# Mutational analysis of a nanobody designed against a BrnT family toxin

A site built largely from strands and loops poses a mixed chemical problem: a binder must cover nonpolar side chains while finding partners for the polar groups it shields from water. Here the site lay on a bacterial BrnT family toxin, and the binder was a nanobody. All structures and binding outcomes were predictions, with no experimental measurements behind them.

Target sequence: MPLTFEWDANKARTNLAKHGIGFEEASTVFGDNLSLTILDPLHSEMEDRFVTIGTSHRGKLLVVVHTERGENMRIISARPARRREQKSYEEKTSEIQ

Starting nanobody: EVQLVESGGGVVQPGGSLRLSCAASGFTFRYYDMYWYRQAAGIERELIASIGVVTPRLYVDSVKGRFTISRDNSENTMYLQMNSLRAEDTGLYYCAAGRVSTGDFGRRSPDYWGQGTLVTVSS

Residues were numbered sequentially along each chain, not by an antibody convention. All mutations were in the nanobody, and each mutant was made from and compared with the working design, the best one up to that point.

## 1. T102E

Thr102 in CDR3 became glutamate. Its contacts were unknown, because the starting nanobody could not be placed reliably on the toxin. Computationally, the mutant bound comparably to the starting design, which was retained. Its placement also remained uncertain.

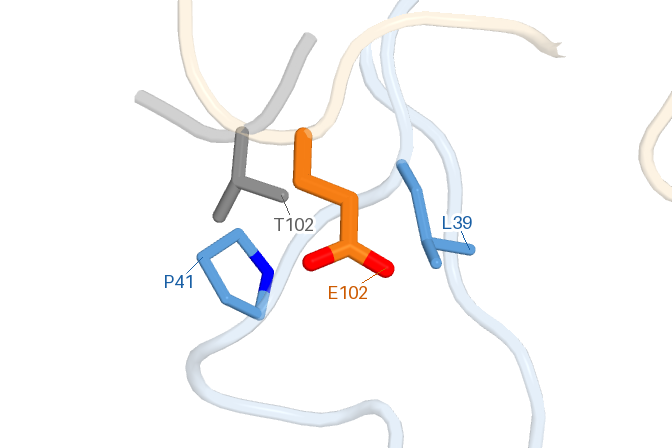
T102E, with the old side chain in gray, the new one in orange, and target Leu39 and Pro41 in blue. Throughout, dashed lines are the polar contacts of just the one model drawn; some don't hold up in repeat predictions, and the text doesn't count them.

## 2. T55G

Thr55 in CDR2, likewise without assignable contacts, became glycine. This mutant was a better predicted binder and became the working design. The nanobody now adopted a defined position, although Gly55 made no persistent target contact. Glycine's backbone freedom may have let CDR2 settle.

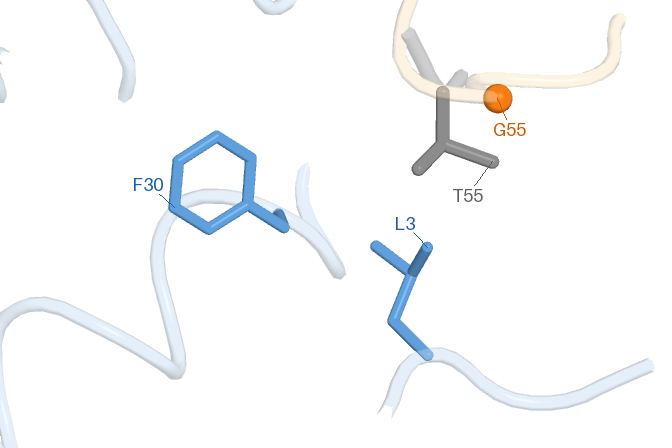
T55G with target Leu3 and Phe30.

## 3. V100D

Aspartate replaced CDR3 Val100, which grazed target Thr37 and Leu39. In the model, V100D appeared to compromise binding severely, and it was discarded. The complex lost its defined arrangement, plausibly because a carboxylate was costly to desolvate beside those strand residues.

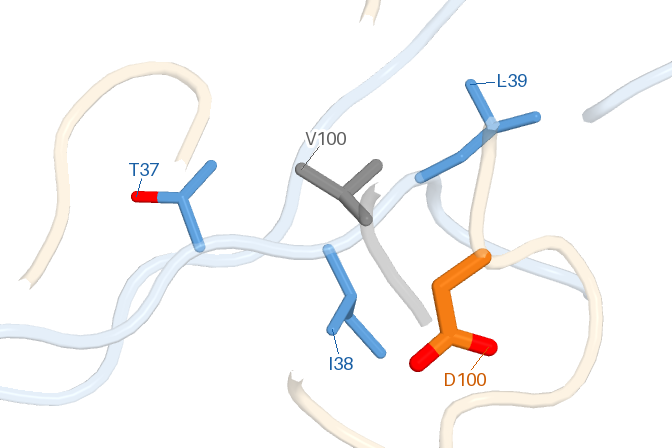
V100D with target Thr37, Ile38 and Leu39.

## 4. T102E and S109G

Two CDR3 residues changed: Thr102, which rested against target Pro41, and Ser109, which had no lasting contact. Predicted affinity improved, and both mutations were kept. Glu102 lay against target Leu39, while Gly109 remained unengaged. Binder Val100 gained contact with target Ile38, and binder Val53 left target Phe50. T102E alone had been neutral in an earlier background, so neither mutation could be credited separately.

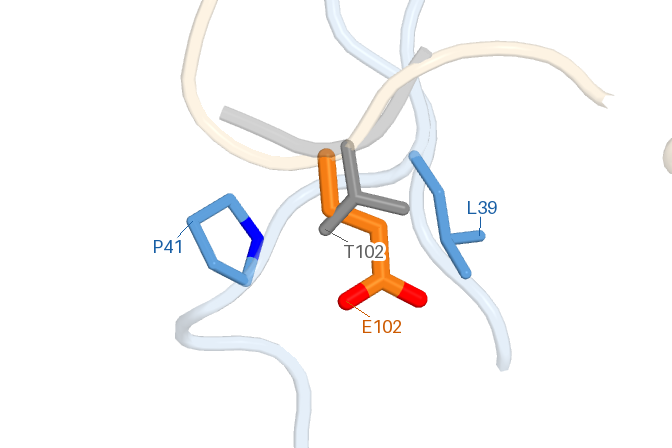
T102E with target Leu39 and Pro41.

## 5. G103M

Methionine replaced CDR3 Gly103, which lightly contacted target Ile38, Leu39 and Pro41. The mutation was predicted to be affinity-reducing and was dropped. Met103 only brushed Ile38, and binder Arg30 lost contact with target Asp48. There was probably little room for a side chain here.

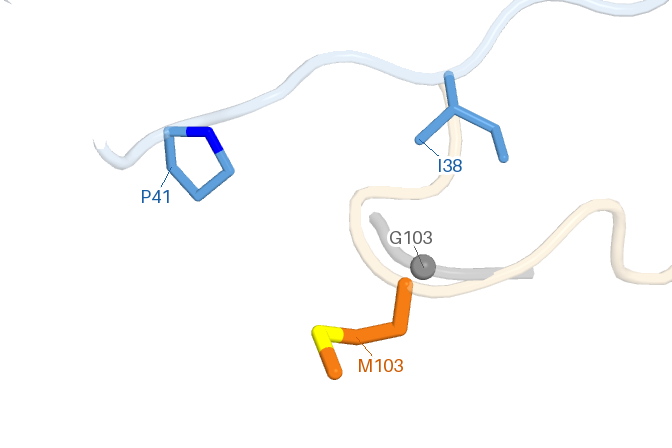
G103M with target Ile38 and Pro41.

## 6. S101E

Ser101 in CDR3, whose backbone hydrogen-bonded to that of target Leu39, became glutamate. Modelled binding went down, so serine stayed. The backbone bond survived, and the contacts did not explain the decline.

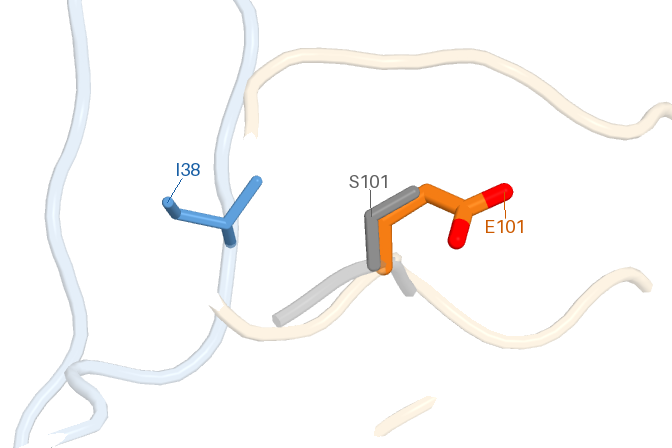
S101E with target Ile38.

## 7. V53F

Val53 in CDR2, seated against target Thr37, became phenylalanine. Computationally, the mutant bound far less favorably than the working design and was rejected. No reliable complex emerged, suggesting that the ring was too large for the space valine occupied.

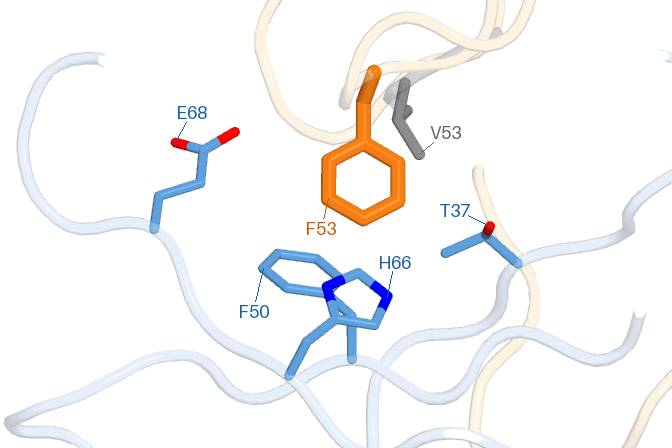
V53F with target Thr37, Phe50, His66 and Glu68.

## 8. G106E

Glutamate replaced CDR3 Gly106, which skimmed target Ile38 and Lys92. The mutant was a much better predicted binder and was carried forward. Glu106 made only slight contact with target Leu36, Ile38 and Lys92. However, binder Glu102 now met target Pro41, binder Phe105 reached target Val63, and binder Arg107 hydrogen-bonded to the target Leu34 backbone, although binder Arg30 lost its packing against target Asp48. Attraction to Lys92 and a better-seated loop may both have contributed.

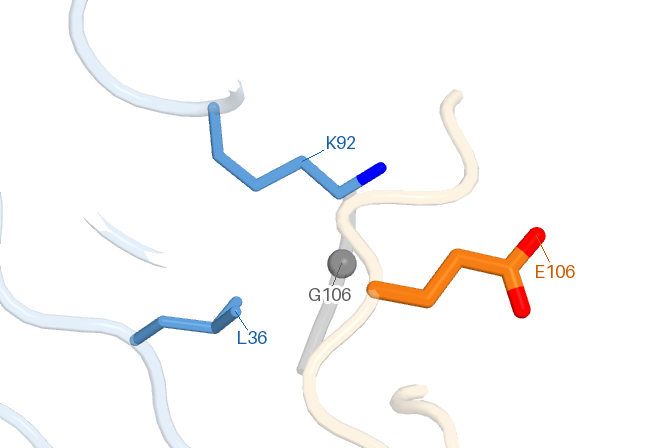
G106E with target Leu36 and Lys92.

## 9. S101I and F105L

Isoleucine replaced Ser101, the backbone partner of target Leu39, and leucine replaced CDR3 Phe105, which nestled among target Leu36, Ile38, Val51, Ile53, Val63 and Glu85. The pair appeared to compromise predicted binding severely and was discarded. The nanobody could no longer be placed reliably. Leucine may have underfilled the hydrophobic patch, or isoleucine disturbed the backbone pairing, but their effects were not separated.

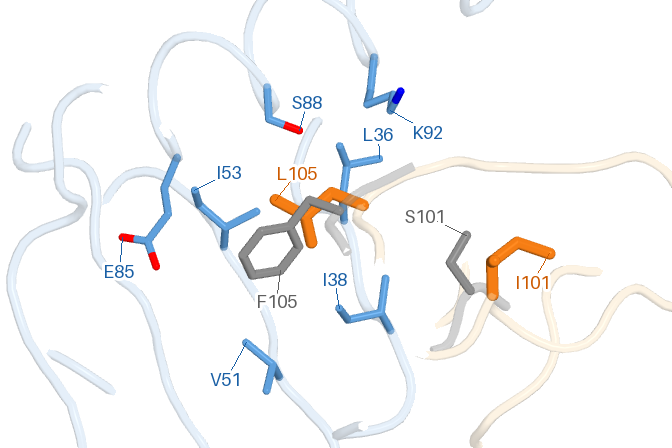
S101I and F105L with target Leu36, Ile38, Val51, Ile53, Glu85, Ser88 and Lys92.

## 10. E102R and D104N

In CDR3, arginine replaced Glu102, which lay against target Leu39 and Pro41, and asparagine replaced Asp104, which grazed target Ile38. Computed affinity held steady, and the working design was unchanged. Those contacts persisted, and Arg102 added a hydrogen bond to target Ser44. Charge seemed unimportant at these positions, unless the two effects cancelled.

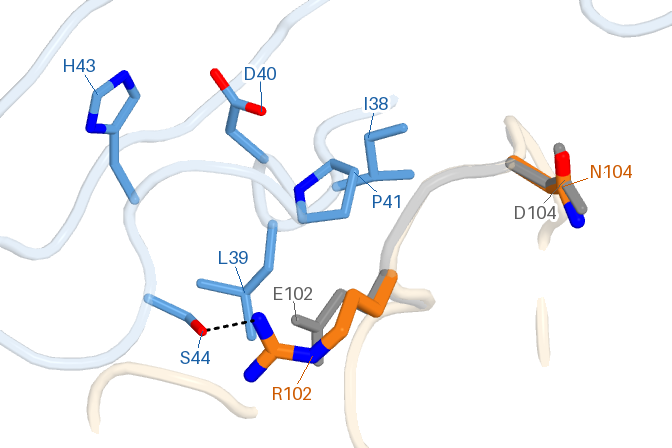
E102R and D104N with target Ile38, Leu39, Asp40, Pro41, His43 and Ser44.

## 11. P56N

Pro56 in CDR2, which leaned on target Asn33, became asparagine. The mutation was predicted to be affinity-enhancing and was adopted. Asn56 kept that contact and hydrogen-bonded to the backbone of target Asn33 and Ser35, which proline, lacking a donor, could not do. This apparently outweighed the loss of binder Glu102's contact with target Pro41 and of hydrogen bonds from binder Gly103 and Arg107 to target Leu39 and Leu34, respectively.

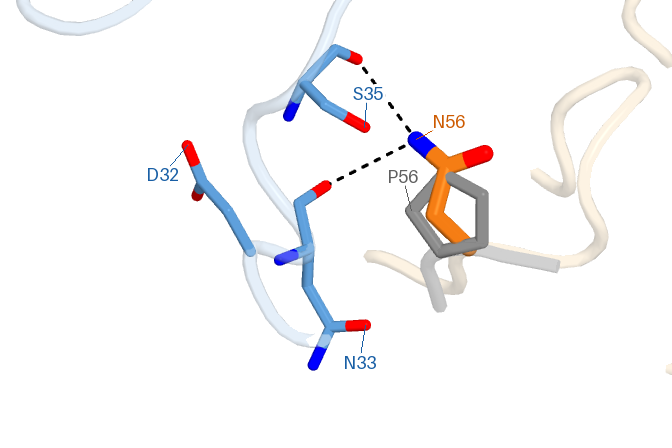
P56N with target Asp32, Asn33 and Ser35.

## 12. L58T

Threonine replaced CDR2 Leu58, which pressed against target Asn33, Leu34 and Ile96. Modelled binding went up, and the mutation was kept. Thr58 only brushed target Asn33, Leu34 and Gln97, but binder Glu102 regained target Pro41, binder Gly103 recovered its backbone bond with target Leu39, and the binder Phe105 backbone hydrogen-bonded to target Ser88. A smaller residue in CDR2 may have let CDR3 sit closer.

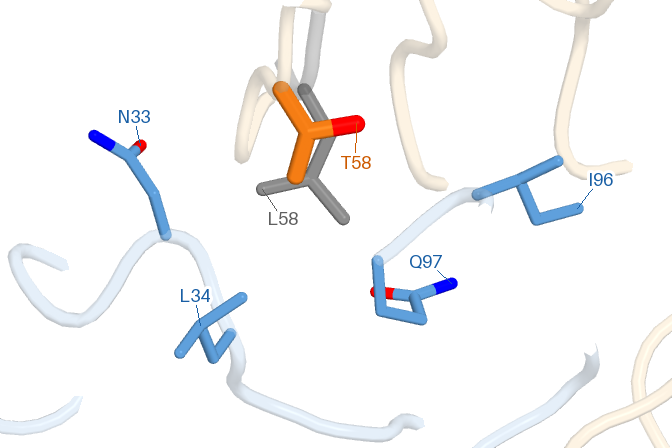
L58T with target Asn33, Leu34, Ile96 and Gln97.

## 13. G103L

Gly103, now paired with the backbone of target Leu39, became leucine. Computationally, the mutant bound much less favorably than the working design and was dropped. Leu103 found no stable partner, binder Ser101 lost its bond to target Leu39, and binder Val100 lost its packing against target Thr37 and Leu39. New contacts from binder Arg30 to target Asp48 and binder Asp104 to target Ser88 did not compensate. The side chain probably pried CDR3 off the strand.

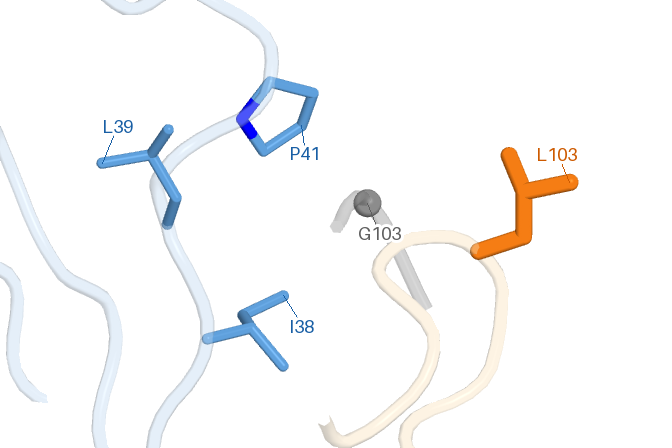
G103L with target Ile38, Leu39 and Pro41.

## 14. V100T

Threonine replaced Val100, which by now lay across target Thr37, Ile38 and Leu39. The mutant was a worse predicted binder and was not kept. Thr100 met those residues only loosely, and binder Glu102 lost target Pro41. Because threonine resembles valine in shape, the result pointed to a preference for nonpolar character.

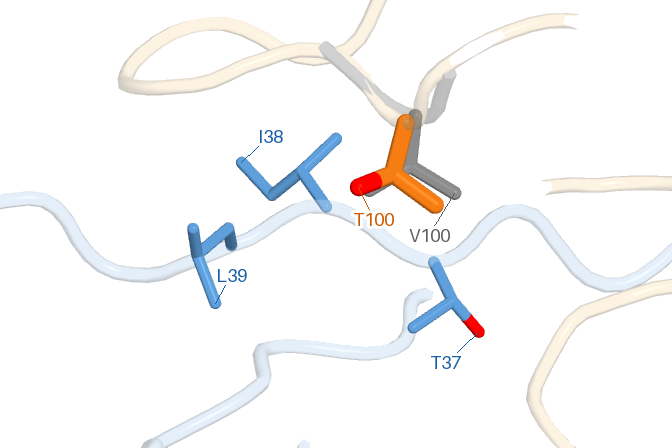
V100T with target Thr37, Ile38 and Leu39.

## 15. G103D

Aspartate replaced Gly103, a backbone partner of target Leu39. In the model, G103D appeared to weaken binding greatly, and glycine was retained. Asp103 made no lasting contact, and binder Val100 and Ser101 lost the same interactions as with G103L. Since methionine, leucine and aspartate all fared poorly, glycine's small size or flexibility probably mattered more than polarity.

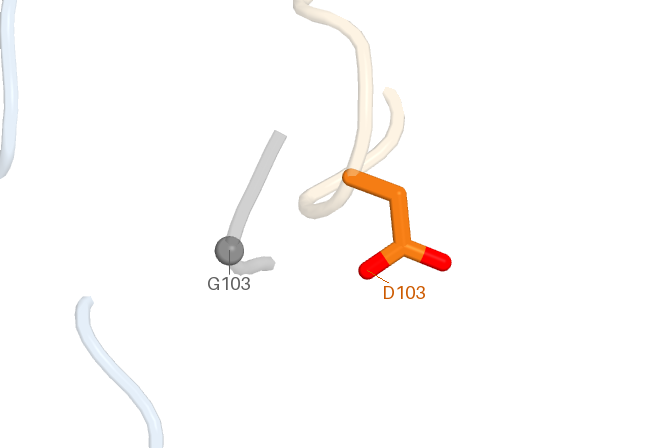
G103D, with the old binder laid onto the new pose and no target residue close enough to be drawn.

## 16. F105G

Glycine replaced Phe105, which contacted target Leu36, Ile38, Val51, Thr52, Ile53, Val63 and Glu85 and bonded through its backbone to target Ser88. Predicted affinity declined sharply, and the mutant was rejected. Gly105 merely grazed target Leu36, Ile38 and Ser88, while binder Val100 lost its packing against target Thr37 and Ile38. The ring had likely anchored the loop by burying hydrophobic surface.

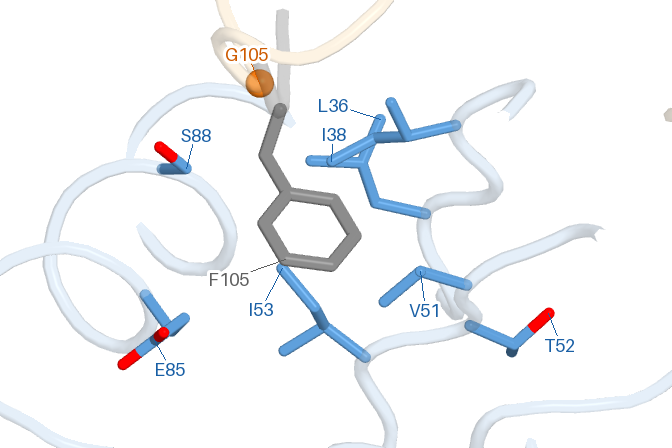
F105G with target Leu36, Ile38, Val51, Thr52, Ile53, Glu85 and Ser88.

## 17. V100W and S101M

Tryptophan replaced Val100, which covered target Thr37, Ile38 and Leu39, and methionine replaced Ser101, which paired with the target Leu39 backbone. The combination was predicted to be strongly affinity-reducing and was discarded. Trp100 lay instead against target Leu36, Ile38 and Lys92, and Met101 only brushed Ile38. Binder residues 101 to 103 lost their hold on target Leu39, binder Phe105 left target Val51, and binder Glu102 approached the like-charged target Asp40. Added bulk probably displaced the loop, although neither mutation could be blamed alone.

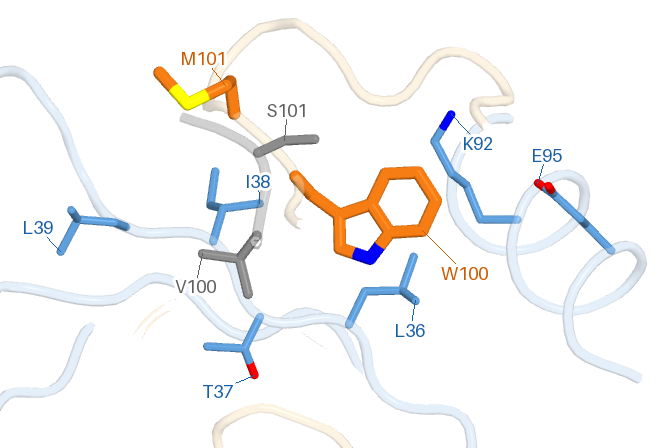
V100W and S101M with target Leu36, Thr37, Ile38, Leu39, Lys92 and Glu95.

## The final design

The best design was mutant 12, carrying T55G, P56N, L58T, T102E, G106E and S109G. It was predicted to bind far better than the starting nanobody, through a confidently modelled interface.

Final sequence: EVQLVESGGGVVQPGGSLRLSCAASGFTFRYYDMYWYRQAAGIERELIASIGVVGNRTYVDSVKGRFTISRDNSENTMYLQMNSLRAEDTGLYYCAAGRVSEGDFERRGPDYWGQGTLVTVSS

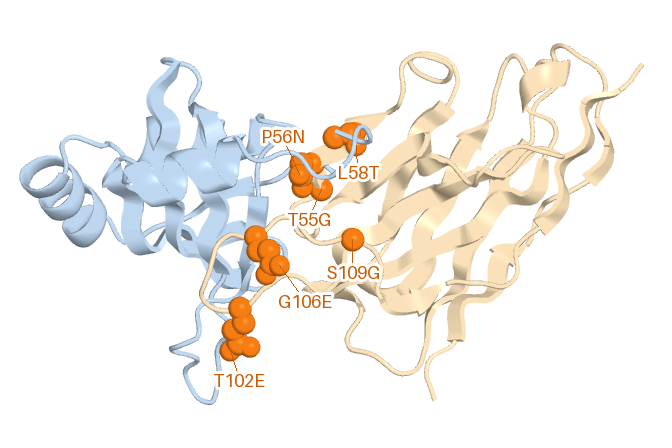
The final complex, with the target in pale blue, the binder in pale orange, and side chains differing from the start as orange spheres.

## What the predictions favored

The predictions favored a CDR3 lying along the target strand from Leu36 to Leu39. Binder Ser101 and Gly103 paired with the Leu39 backbone, a compact nonpolar Val100 covered the strand, and an aromatic Phe105 filled the adjoining hydrophobic patch. Glutamate was preferred to glycine at binder position 106, near target Lys92, while position 102 appeared to accept either charge. Binder Arg107 hydrogen-bonded to the backbone of target Leu34, Tyr89 and Glu91.

In CDR2, the models favored a modestly sized Val53, a flexible Gly55, a hydrogen-bonding Asn56 and threonine over leucine at position 58. Binder Val54 rested on target Phe30, Thr37 and Met73. In CDR1, Arg30 formed a salt bridge with target Asp48, and Tyr31 hydrogen-bonded to that aspartate while covering target Leu39 and Phe50. Binder positions 30, 31, 54 and 107 were never varied, so their roles rested on the modelled structure alone.

The changes to avoid in the binder, according to the predictions, were a side chain at position 103, loss of the ring at 105, polarity or charge at 100, glutamate at 101, aromatic bulk at 53, and enlarging 100 and 101 together.